# Changing a minibinder against a Bacteroidota acyl carrier protein

The target was an acyl carrier protein from Bacteroidota, a member of the family that holds growing acyl chains during fatty acid synthesis. Its site had two parts: an acidic region with exposed backbone groups, and a hydrophobic helix rich in isoleucine, leucine and phenylalanine.

Target sequence: MDNEIFDTIKKFIVKQAAVTEIEVTECASLENDLGITGDDAVEFIIAFGKEFNVDVSKFSAAEYFEPEGDRIFPAIIRLFTGRQKAKQKDLIMKHLEKAVIAGRLDEEVINS

Starting minibinder, 91 residues: SLEKIILKYYLKYPKLMRLFVKQAKRMKLKKLKKDFIKTLKELYDRGLIDKKFFEKIKKKVKKAKNKEEVREAFEELVIKGHLIRIAKEAN

The predicted pose of the binder on its target:
């Protein structure tokens, strides 16, 4: 059951964000692992809500994604130093699965 | 284990290359090269890459005639960073 929901979300994100299937795991971060960032992240959340009939009206994208998008040259510096971005809230694939089950994406669902 | 560390960075490679391609589309070639060389200099000045590698990639970026050639140089930089991280984490 949960496996089927996850697989359906996985197929959607592969198509919507042009990522590969091997990248999409239960713990994969949409921004840090899949590169969904900036305006693309907002577009993704809207499309996700439409596709899965999930209420996204209370989801704050600015708390989870870089508003102007993750920038490639600072990201390469982080690679070489081993440093991670300053902490912000992180949206992972498992959170999307919970949102489909709950019919909404908000802090309560993410933290459940 | 070494295999898990290698797999970790293998999985991070596609994301970095997608970000590069997407952002390069919004930049003029001259700006892209300038920002890339600035990044290489920062890595070199911080001791994160040696002089031989710095000069090699800098030359490739300066000679690049289009964004695809810059992407090829960027790919080499990503691979270098992954090898360095794998070596550090395996120890």
């Amino acid at each position: 059951m949960d496996n089927e929901i996850f697989d359906t979300i996985k197929k959607f994100i592969v198509k919507q964000a042009a990522v590969t299937e091997i990248e999409v795991t239960e713990c994969a971060s949409l921004e840090n692992d899949l590169g969904i960032t900036g305006d693309d992240a907002v577009e993704f959340i809207i499309a996700f809500g439409k596709e899965f009939n999930v209420d996204v009206s209370k989801f704050s994208a600015a708390e989870y994604f870089e508003p102007e998008g993750d920038r490639i040259f600072p990201a390469i510096i982080r690679l070489f130093t081993g440093r991670q971005k300053a902490k912000q809230k992180d949206l992972i694939m498992k959170h999307l699965e919970k949102a489909v089950i709950a019919g909404r994406l908000d802090e309560e669902v993410i933290n459940s | 284990s070494l295999e898990k560390i290698i797999l970790k960075y293998y999985l991070k490679y596609p994301k970095l290359m997608r970000l590069f391609v997407k952002q390069a589309k919004r930049m003029k070639l001259k700006k892209l090269k300038k920002d890339f060389i600035k990044t290489l200099k920062e890595l070199y000045d911080r001791g994160l890459i040696d002089k031989k590698f710095f000069e090699k990639i800098k030359k490739k970026v300066k000679k690049a005639k289009n964004k695809e050639e810059v992407r090829e140089a960027f790919e080499e930089l990503v691979i270098k960073g992954h090898l360095i991280r794998i070596a550090k984490e395996a120890n």

All structures here were computer models, and the effects on binding were predicted from them, not measured. The binder's first helix ran across the acidic region, around target Glu23, Asp33 and Asp40, and reached the hydrophobic helix, around target Ile72 to Phe80. Its second and fourth helices and a loop also met that helix. Each mutant was made from the working design, the best sequence up to that point, and compared with it. All changes were in the binder, and target residues are marked as such.

Mutant 1. Arg18, in the first helix, was changed to Tyr. The arginine had rested against target Val19, formed a salt bridge with target Glu23 and hydrogen-bonded to the backbone of target Leu34. The change was predicted to weaken binding and was dropped. Tyrosine only grazed target Ala17 and Gly35, and nearby Leu11, Pro14 and Lys15 lost contacts too. A rigid, neutral ring probably could not replace a long cation that reached both an acid and the backbone.

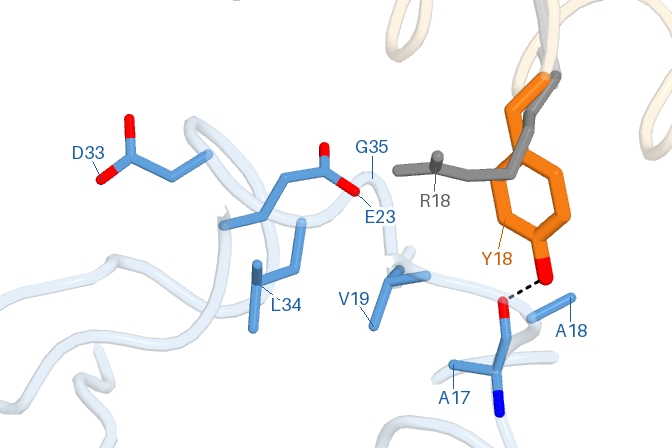
Arg18 to Tyr near target Val19, Glu23 and Leu34, with the old side chain in gray, the new one in orange and target residues in blue. Only one of the repeated predictions is pictured each time, with dashes for its possible hydrogen bonds; only those that persist from model to model count as bonds in the text.

Mutant 2. This mutant combined Pro14 to Lys and Lys22 to Glu in the first helix with Phe74 to Tyr in the fourth. Pro14 had touched target Glu23, Lys22 had paired with target Asp40, and Phe74 had nestled among target Ile72, Phe73 and Ile76. It scored far below the working design, and no reliable bound arrangement emerged. An acid facing an acid and a hydroxyl in a greasy patch were both plausible causes, but there were no contacts to check.

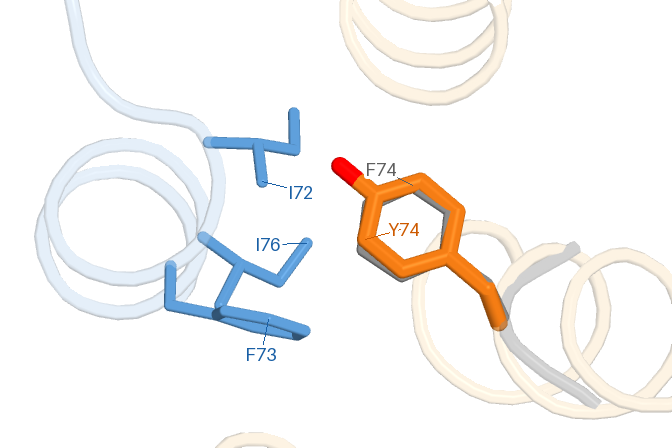
Phe74 to Tyr, laid onto the earlier design's pose, with target Ile72, Phe73 and Ile76.

Mutant 3. Leu16, in the first helix, was changed to Tyr. The leucine had only just reached target Ile72, Ala75 and Leu79. The mutant was expected to be a stronger binder and became the working design. Tyrosine sat firmly against those same residues, which suggested that its longer, broader side chain filled space the leucine had left open.

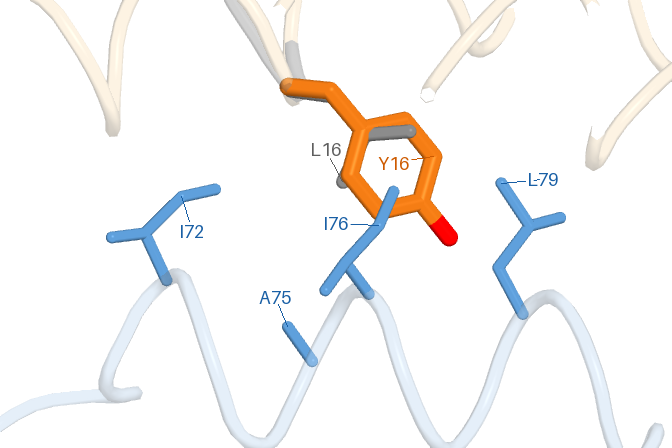
Leu16 to Tyr with target Ile72, Ala75, Ile76 and Leu79.

Mutant 4. Leu43 to Ile, in the second helix, was paired with Leu48 to Lys, in the loop after it. Both leucines had touched target Phe80, and Leu43 had also met target Ile77. The pair was computed to be favorable, and both changes were carried forward. Ile43 kept only the contact with target Phe80, while Lys48 lay against target Phe80 and Thr81, and Arg46 also reached that threonine. Lysine's long carbon chain may have extended the packing while leaving its charge in water, though neither change was tested alone.

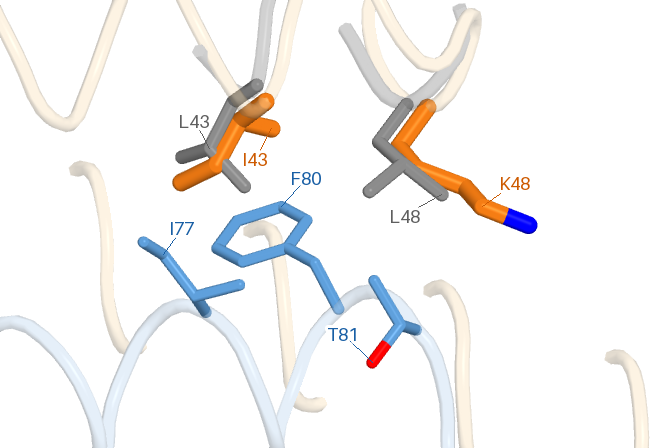
Leu43 to Ile and Leu48 to Lys with target Ile77, Phe80 and Thr81.

Mutant 5. The changes were Leu7 to Phe and Lys15 to Met in the first helix, and Arg46 to Leu in the second. Leu7 had made no lasting contact. Lys15 had hydrogen-bonded to the backbone of target Asn32 and lain along target Asp33, Leu34 and Gly35, while Arg46 had touched target Thr81 close to target Arg83. The combination was expected to reduce affinity and was set aside. Phe7 still had no steady partner, Met15 kept the packing without the hydrogen bond, and Leu46 hardly reached the target. These small losses may have added up, but none could be singled out.

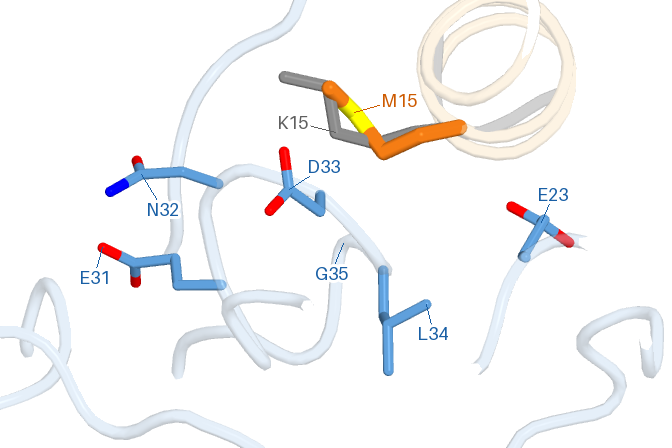
Lys15 to Met with target Asn32, Asp33, Leu34 and Gly35.

Mutant 6. Lys15 to Met was combined with Leu19 to Gln, a helical turn away. Lys15 had followed the target from Asn32 to Gly35, and Leu19 had leaned on target Ile72. The mutant scored about level with the working design, which stayed in place. Met15 again lacked the bond to target Asn32, while Gln19 turned toward target Gly35 and hydrogen-bonded to its backbone. The new bond may have offset what was lost.

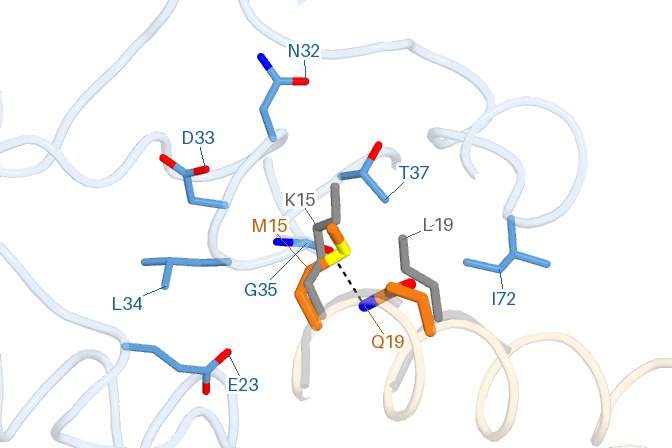
Lys15 to Met and Leu19 to Gln with target Asn32, Gly35 and Ile72.

Mutant 7. Pro14 to Leu came with Glu42 to Ile, in the second helix. The proline had touched target Glu23, and the glutamate target Ile77. Together the changes were predicted to weaken binding and were not kept. Both new residues held the same partners, but Lys12 lost a salt bridge with target Asp33, Arg46 left target Thr81 and Arg85 left target Leu79. The cost may therefore have come from shifts elsewhere in the interface.

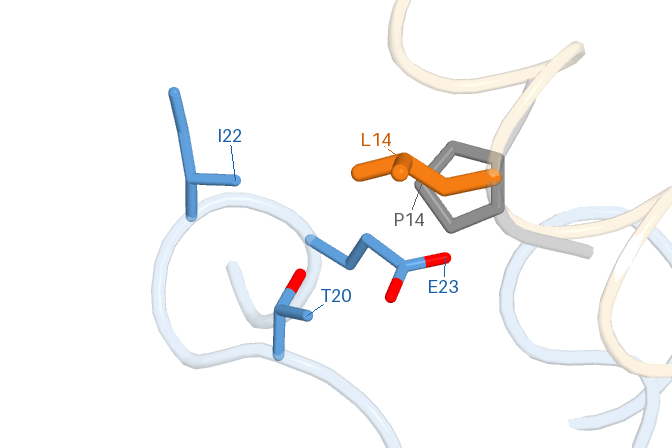
Pro14 to Leu with target Thr20, Ile22 and Glu23.

Mutant 8. Arg46 to Leu was tested alone. The arginine had touched target Thr81, with its positive charge near that of target Arg83. The change was computed to be roughly neutral and was not adopted. Leucine merely brushed both residues, so relief from repulsion may have balanced the lost packing. This change by itself thus seemed unlikely to explain mutant 5.

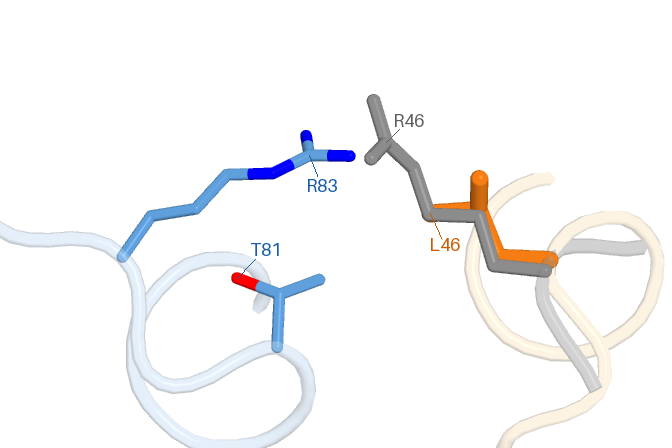
Arg46 to Leu with target Thr81 and Arg83.

Mutant 9. This mutant carried Asp35 to Ser in the second helix, Lys48 to Thr in the loop and Arg85 to Met in the fourth helix. Asp35 had touched target Phe73, Lys48 target Phe80 and Thr81, and Arg85 target Leu79. It was expected to be a much weaker binder. Ser35 kept its partner, but Thr48 no longer reached target Thr81 and Met85 only skimmed target Leu79 and Gly82. A looser hold on that end of the target helix was a possible cause, although it hardly explained so large a drop.

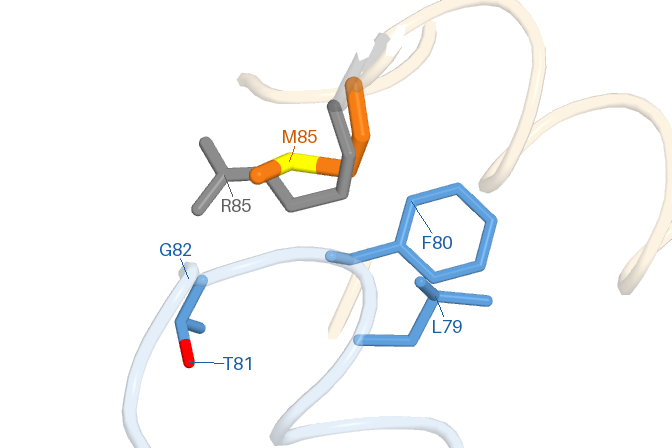
Arg85 to Met with target Leu79, Phe80, Thr81 and Gly82.

Mutant 10. Gln23 to Trp, in the first helix, joined Phe36 to Trp and Thr39 to Phe, in the second. Gln23 had hydrogen-bonded to the backbone of target Asp70 and Ile72. Phe36 and Thr39 had met target Phe73, with Thr39 also touching target Ile77. The set was computed to be highly unfavorable. All the new rings found hydrophobic partners, but the backbone bonds vanished, and Leu32, Asp35 and Glu42 came away from the target. The added bulk probably displaced the second helix, and extra nonpolar contact apparently did not repay the losses.

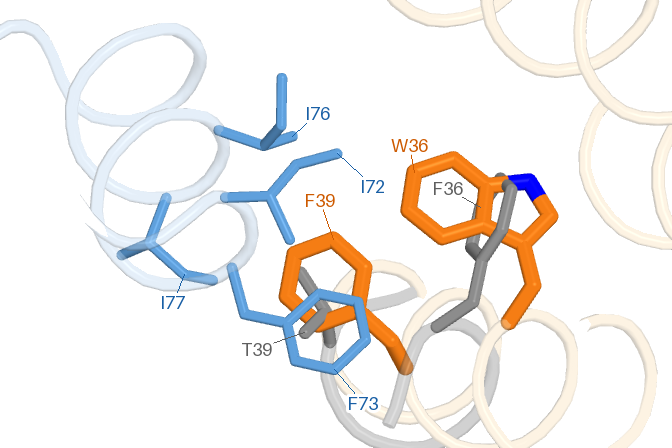
Thr39 to Phe and Phe36 to Trp with target Ile72, Phe73, Ile76 and Ile77.

Mutant 11. Lys22 to Asn was paired with Ile43 to Trp. Lys22 had formed the salt bridge with target Asp40, and Ile43 had rested on target Phe80. The mutant scored far below the working design and could not be placed on the target with confidence. Like mutant 2, it had given up Lys22, which hinted that the salt bridge mattered, although crowding by tryptophan could also have been responsible.

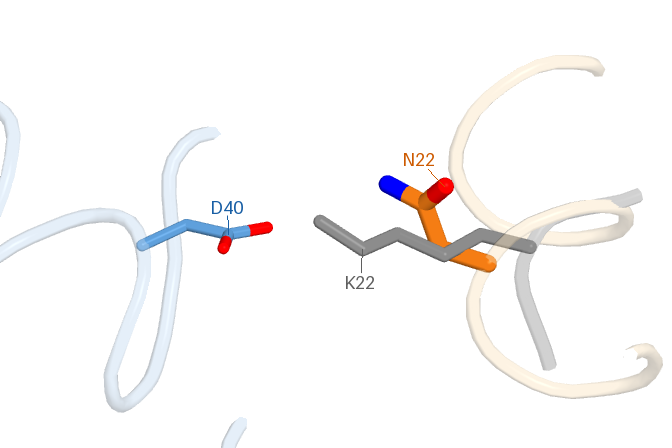
Lys22 to Asn, laid onto the earlier design's pose, with target Asp40.

Mutant 12. Pro14 to Leu was combined with Lys15 to Gly. Pro14 had touched target Glu23, and Lys15 the target stretch from Asn32 to Gly35. The pair was expected to reduce affinity greatly. Leu14 still met target Glu23, but Gly15 made only faint contact with target Glu23 and Asp33. Removing the side chain probably left a gap, and glycine's flexibility may also have destabilized the helix.

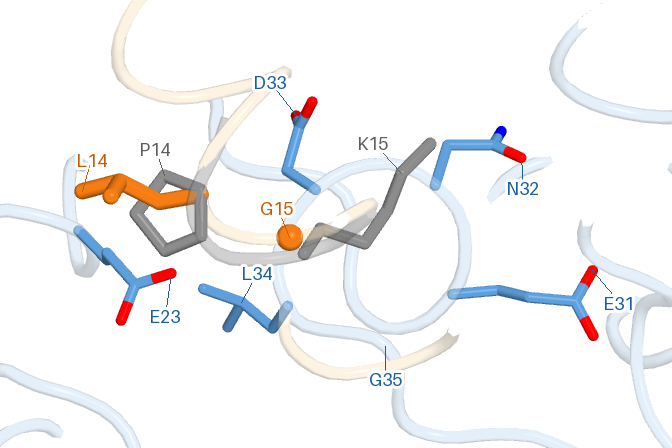
Lys15 to Gly and Pro14 to Leu with target Glu23, Asn32, Asp33, Leu34 and Gly35.

Mutant 13. Pro14 to Leu, Lys15 to Met and Leu19 to Gln were made together. The old residues had touched target Glu23, target Asn32 to Gly35, and target Ile72, respectively. The combination was predicted to strengthen binding and became the working design. Met15 and Gln19 behaved as in mutant 6, while Leu14 lay against target Glu23, now joined by Leu11. Only Leu14 separated this mutant from that neutral one, so it appeared to help in this setting, perhaps by allowing a more regular helix than proline did. Mutants 7 and 12 had shown that it was not enough alongside other changes.

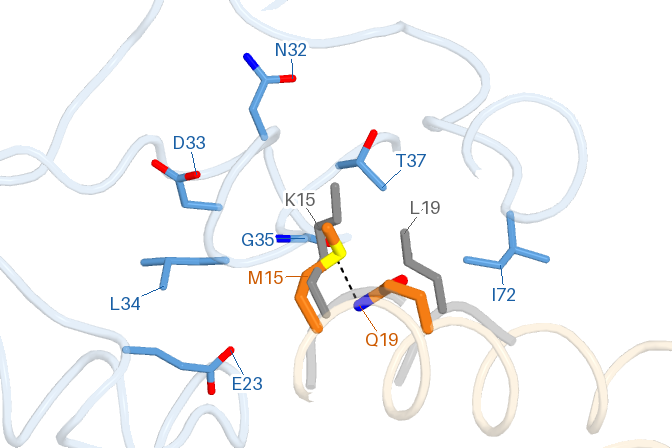
Lys15 to Met and Leu19 to Gln with target Glu23, Asp33, Leu34, Gly35 and Ile72.

Mutant 14. Leu14, which had lain against target Glu23, was changed to Phe. The mutant was expected to be a weaker binder, so leucine stayed. The ring made only glancing contact with target Glu23, and in the fourth helix Leu77 left target Ile76 while Lys80 and Ile84 left target Phe80. A poorly fitting ring may have tilted the binder enough to loosen the other side of the interface.

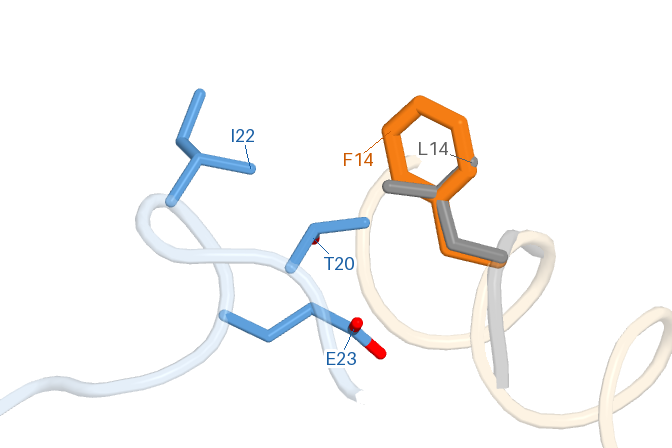
Leu14 to Phe with target Thr20, Ile22 and Glu23.

Mutant 15. The changes were Arg18 to Glu, Ile49 to Val in the loop and Leu77 to Phe in the fourth helix. Arg18 had engaged target Val19, Glu23 and Leu34, Ile49 had touched target Phe80, and Leu77 had met target Ile76 and Phe80. They were predicted to weaken binding sharply, and no trustworthy complex was obtained. Repulsion between Glu18 and target Glu23 was a likely contributor, consistent with the value of arginine in mutant 1, but the other changes could not be excluded.

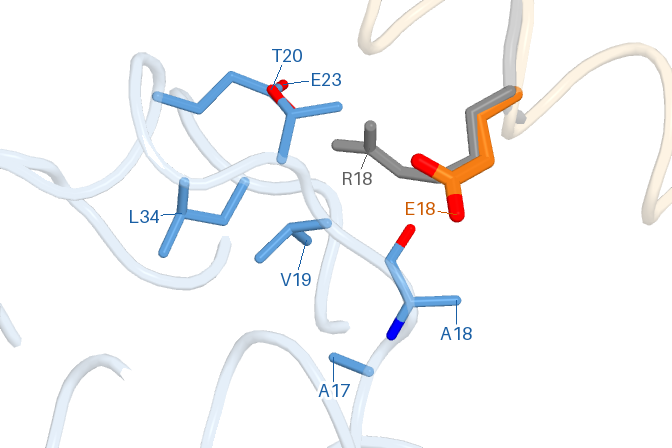
Arg18 to Glu, laid onto the earlier design's pose, with target Val19, Glu23 and Leu34.

Mutant 16. Lys12 to His, in the first helix, came with Gln23 to Tyr and Phe74 to Met. Lys12 had formed a salt bridge with target Asp33, Gln23 had bonded to the backbone of target Asp70 and Ile72, and Phe74 had touched target Ile72, Phe73 and Ile76. The mutant scored below the working design. His12 made a hydrogen bond in place of the salt bridge, Tyr23 lay on target Ile72 and Phe73 without the backbone bonds, and Met74 lost target Ile72. As in mutant 10, a ring seemed a poor substitute for Gln23, though any of the changes could have contributed.

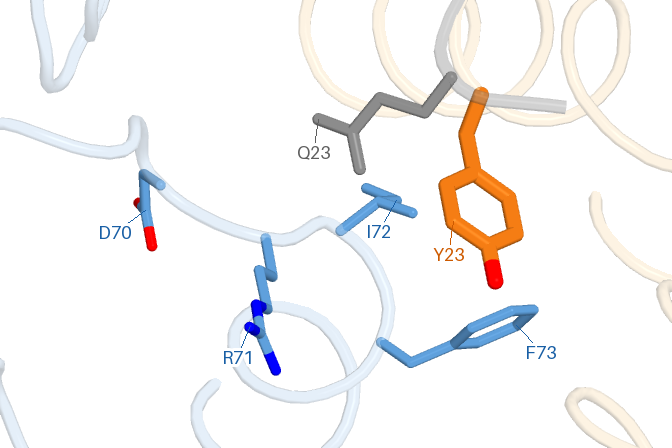
Gln23 to Tyr with target Asp70, Arg71, Ile72 and Phe73.

Mutant 17. This mutant combined Met15 to Ala, Gln19 to Leu and Arg46 to Leu. Met15 had covered target Asp33 to Gly35, Gln19 had bonded to target Gly35, and Arg46 had sat near target Arg83. The set was computed to be strongly unfavorable and was discarded. Ala15 and Leu46 scarcely reached the target, and Leu19 returned to target Ile72, giving up the hydrogen bond. Since Arg46 to Leu had been neutral earlier, the lost hold around target Gly35 was the likelier cause.

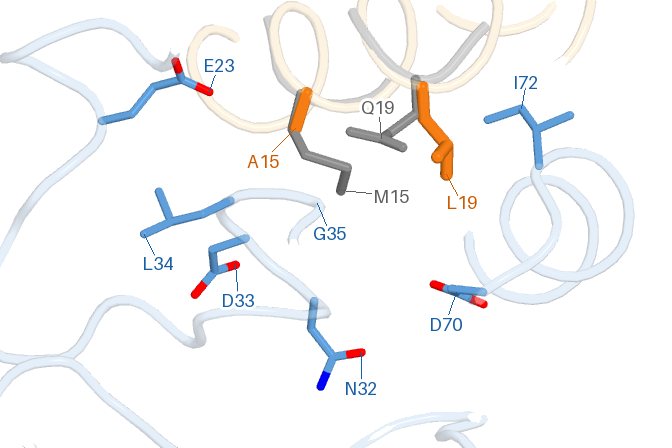
Met15 to Ala and Gln19 to Leu with target Asp33, Leu34, Gly35 and Ile72.

The best design overall was mutant 13, which was expected to be a much stronger binder than the start and had a confidently predicted interface. It carried Pro14 to Leu, Lys15 to Met, Leu16 to Tyr, Leu19 to Gln, Leu43 to Ile and Leu48 to Lys.

Final sequence: SLEKIILKYYLKYLMYMRQFVKQAKRMKLKKLKKDFIKTLKEIYDRGKIDKKFFEKIKKKVKKAKNKEEVREAFEELVIKGHLIRIAKEAN

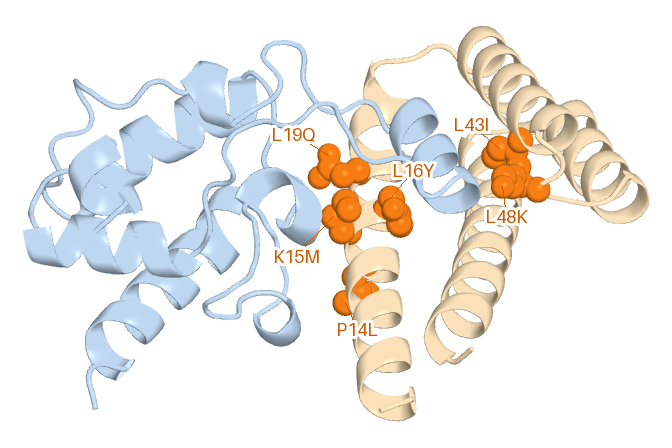
The whole final complex, with the target in pale blue, the binder in pale orange and the side chains that differ from the start as orange spheres.

Against the acidic region, the predictions favored long, positive side chains on the binder's first helix: Arg18 for target Glu23 and, on the less direct evidence of combined changes, Lys22 for target Asp40 and Lys12 for target Asp33. They also favored Gln23 for bonding to the target's backbone, and Leu14, Met15 and Gln19 as a group, with position 15 long enough to lie along target Asp33 to Gly35.

Against the hydrophobic helix, they favored a ring where there was room, most clearly Tyr16. Phe36 and Phe74 remained around target Phe73, while Ile43, Ile49, Leu77 and the carbon chain of Lys48 surrounded target Phe80. The predictions argued against tyrosine at binder position 18 and phenylalanine at 14. With less certainty, because the changes came in groups, they also disfavored acids facing the target's acids, very small residues at 15, and large rings crowded into positions 23, 39 and 43.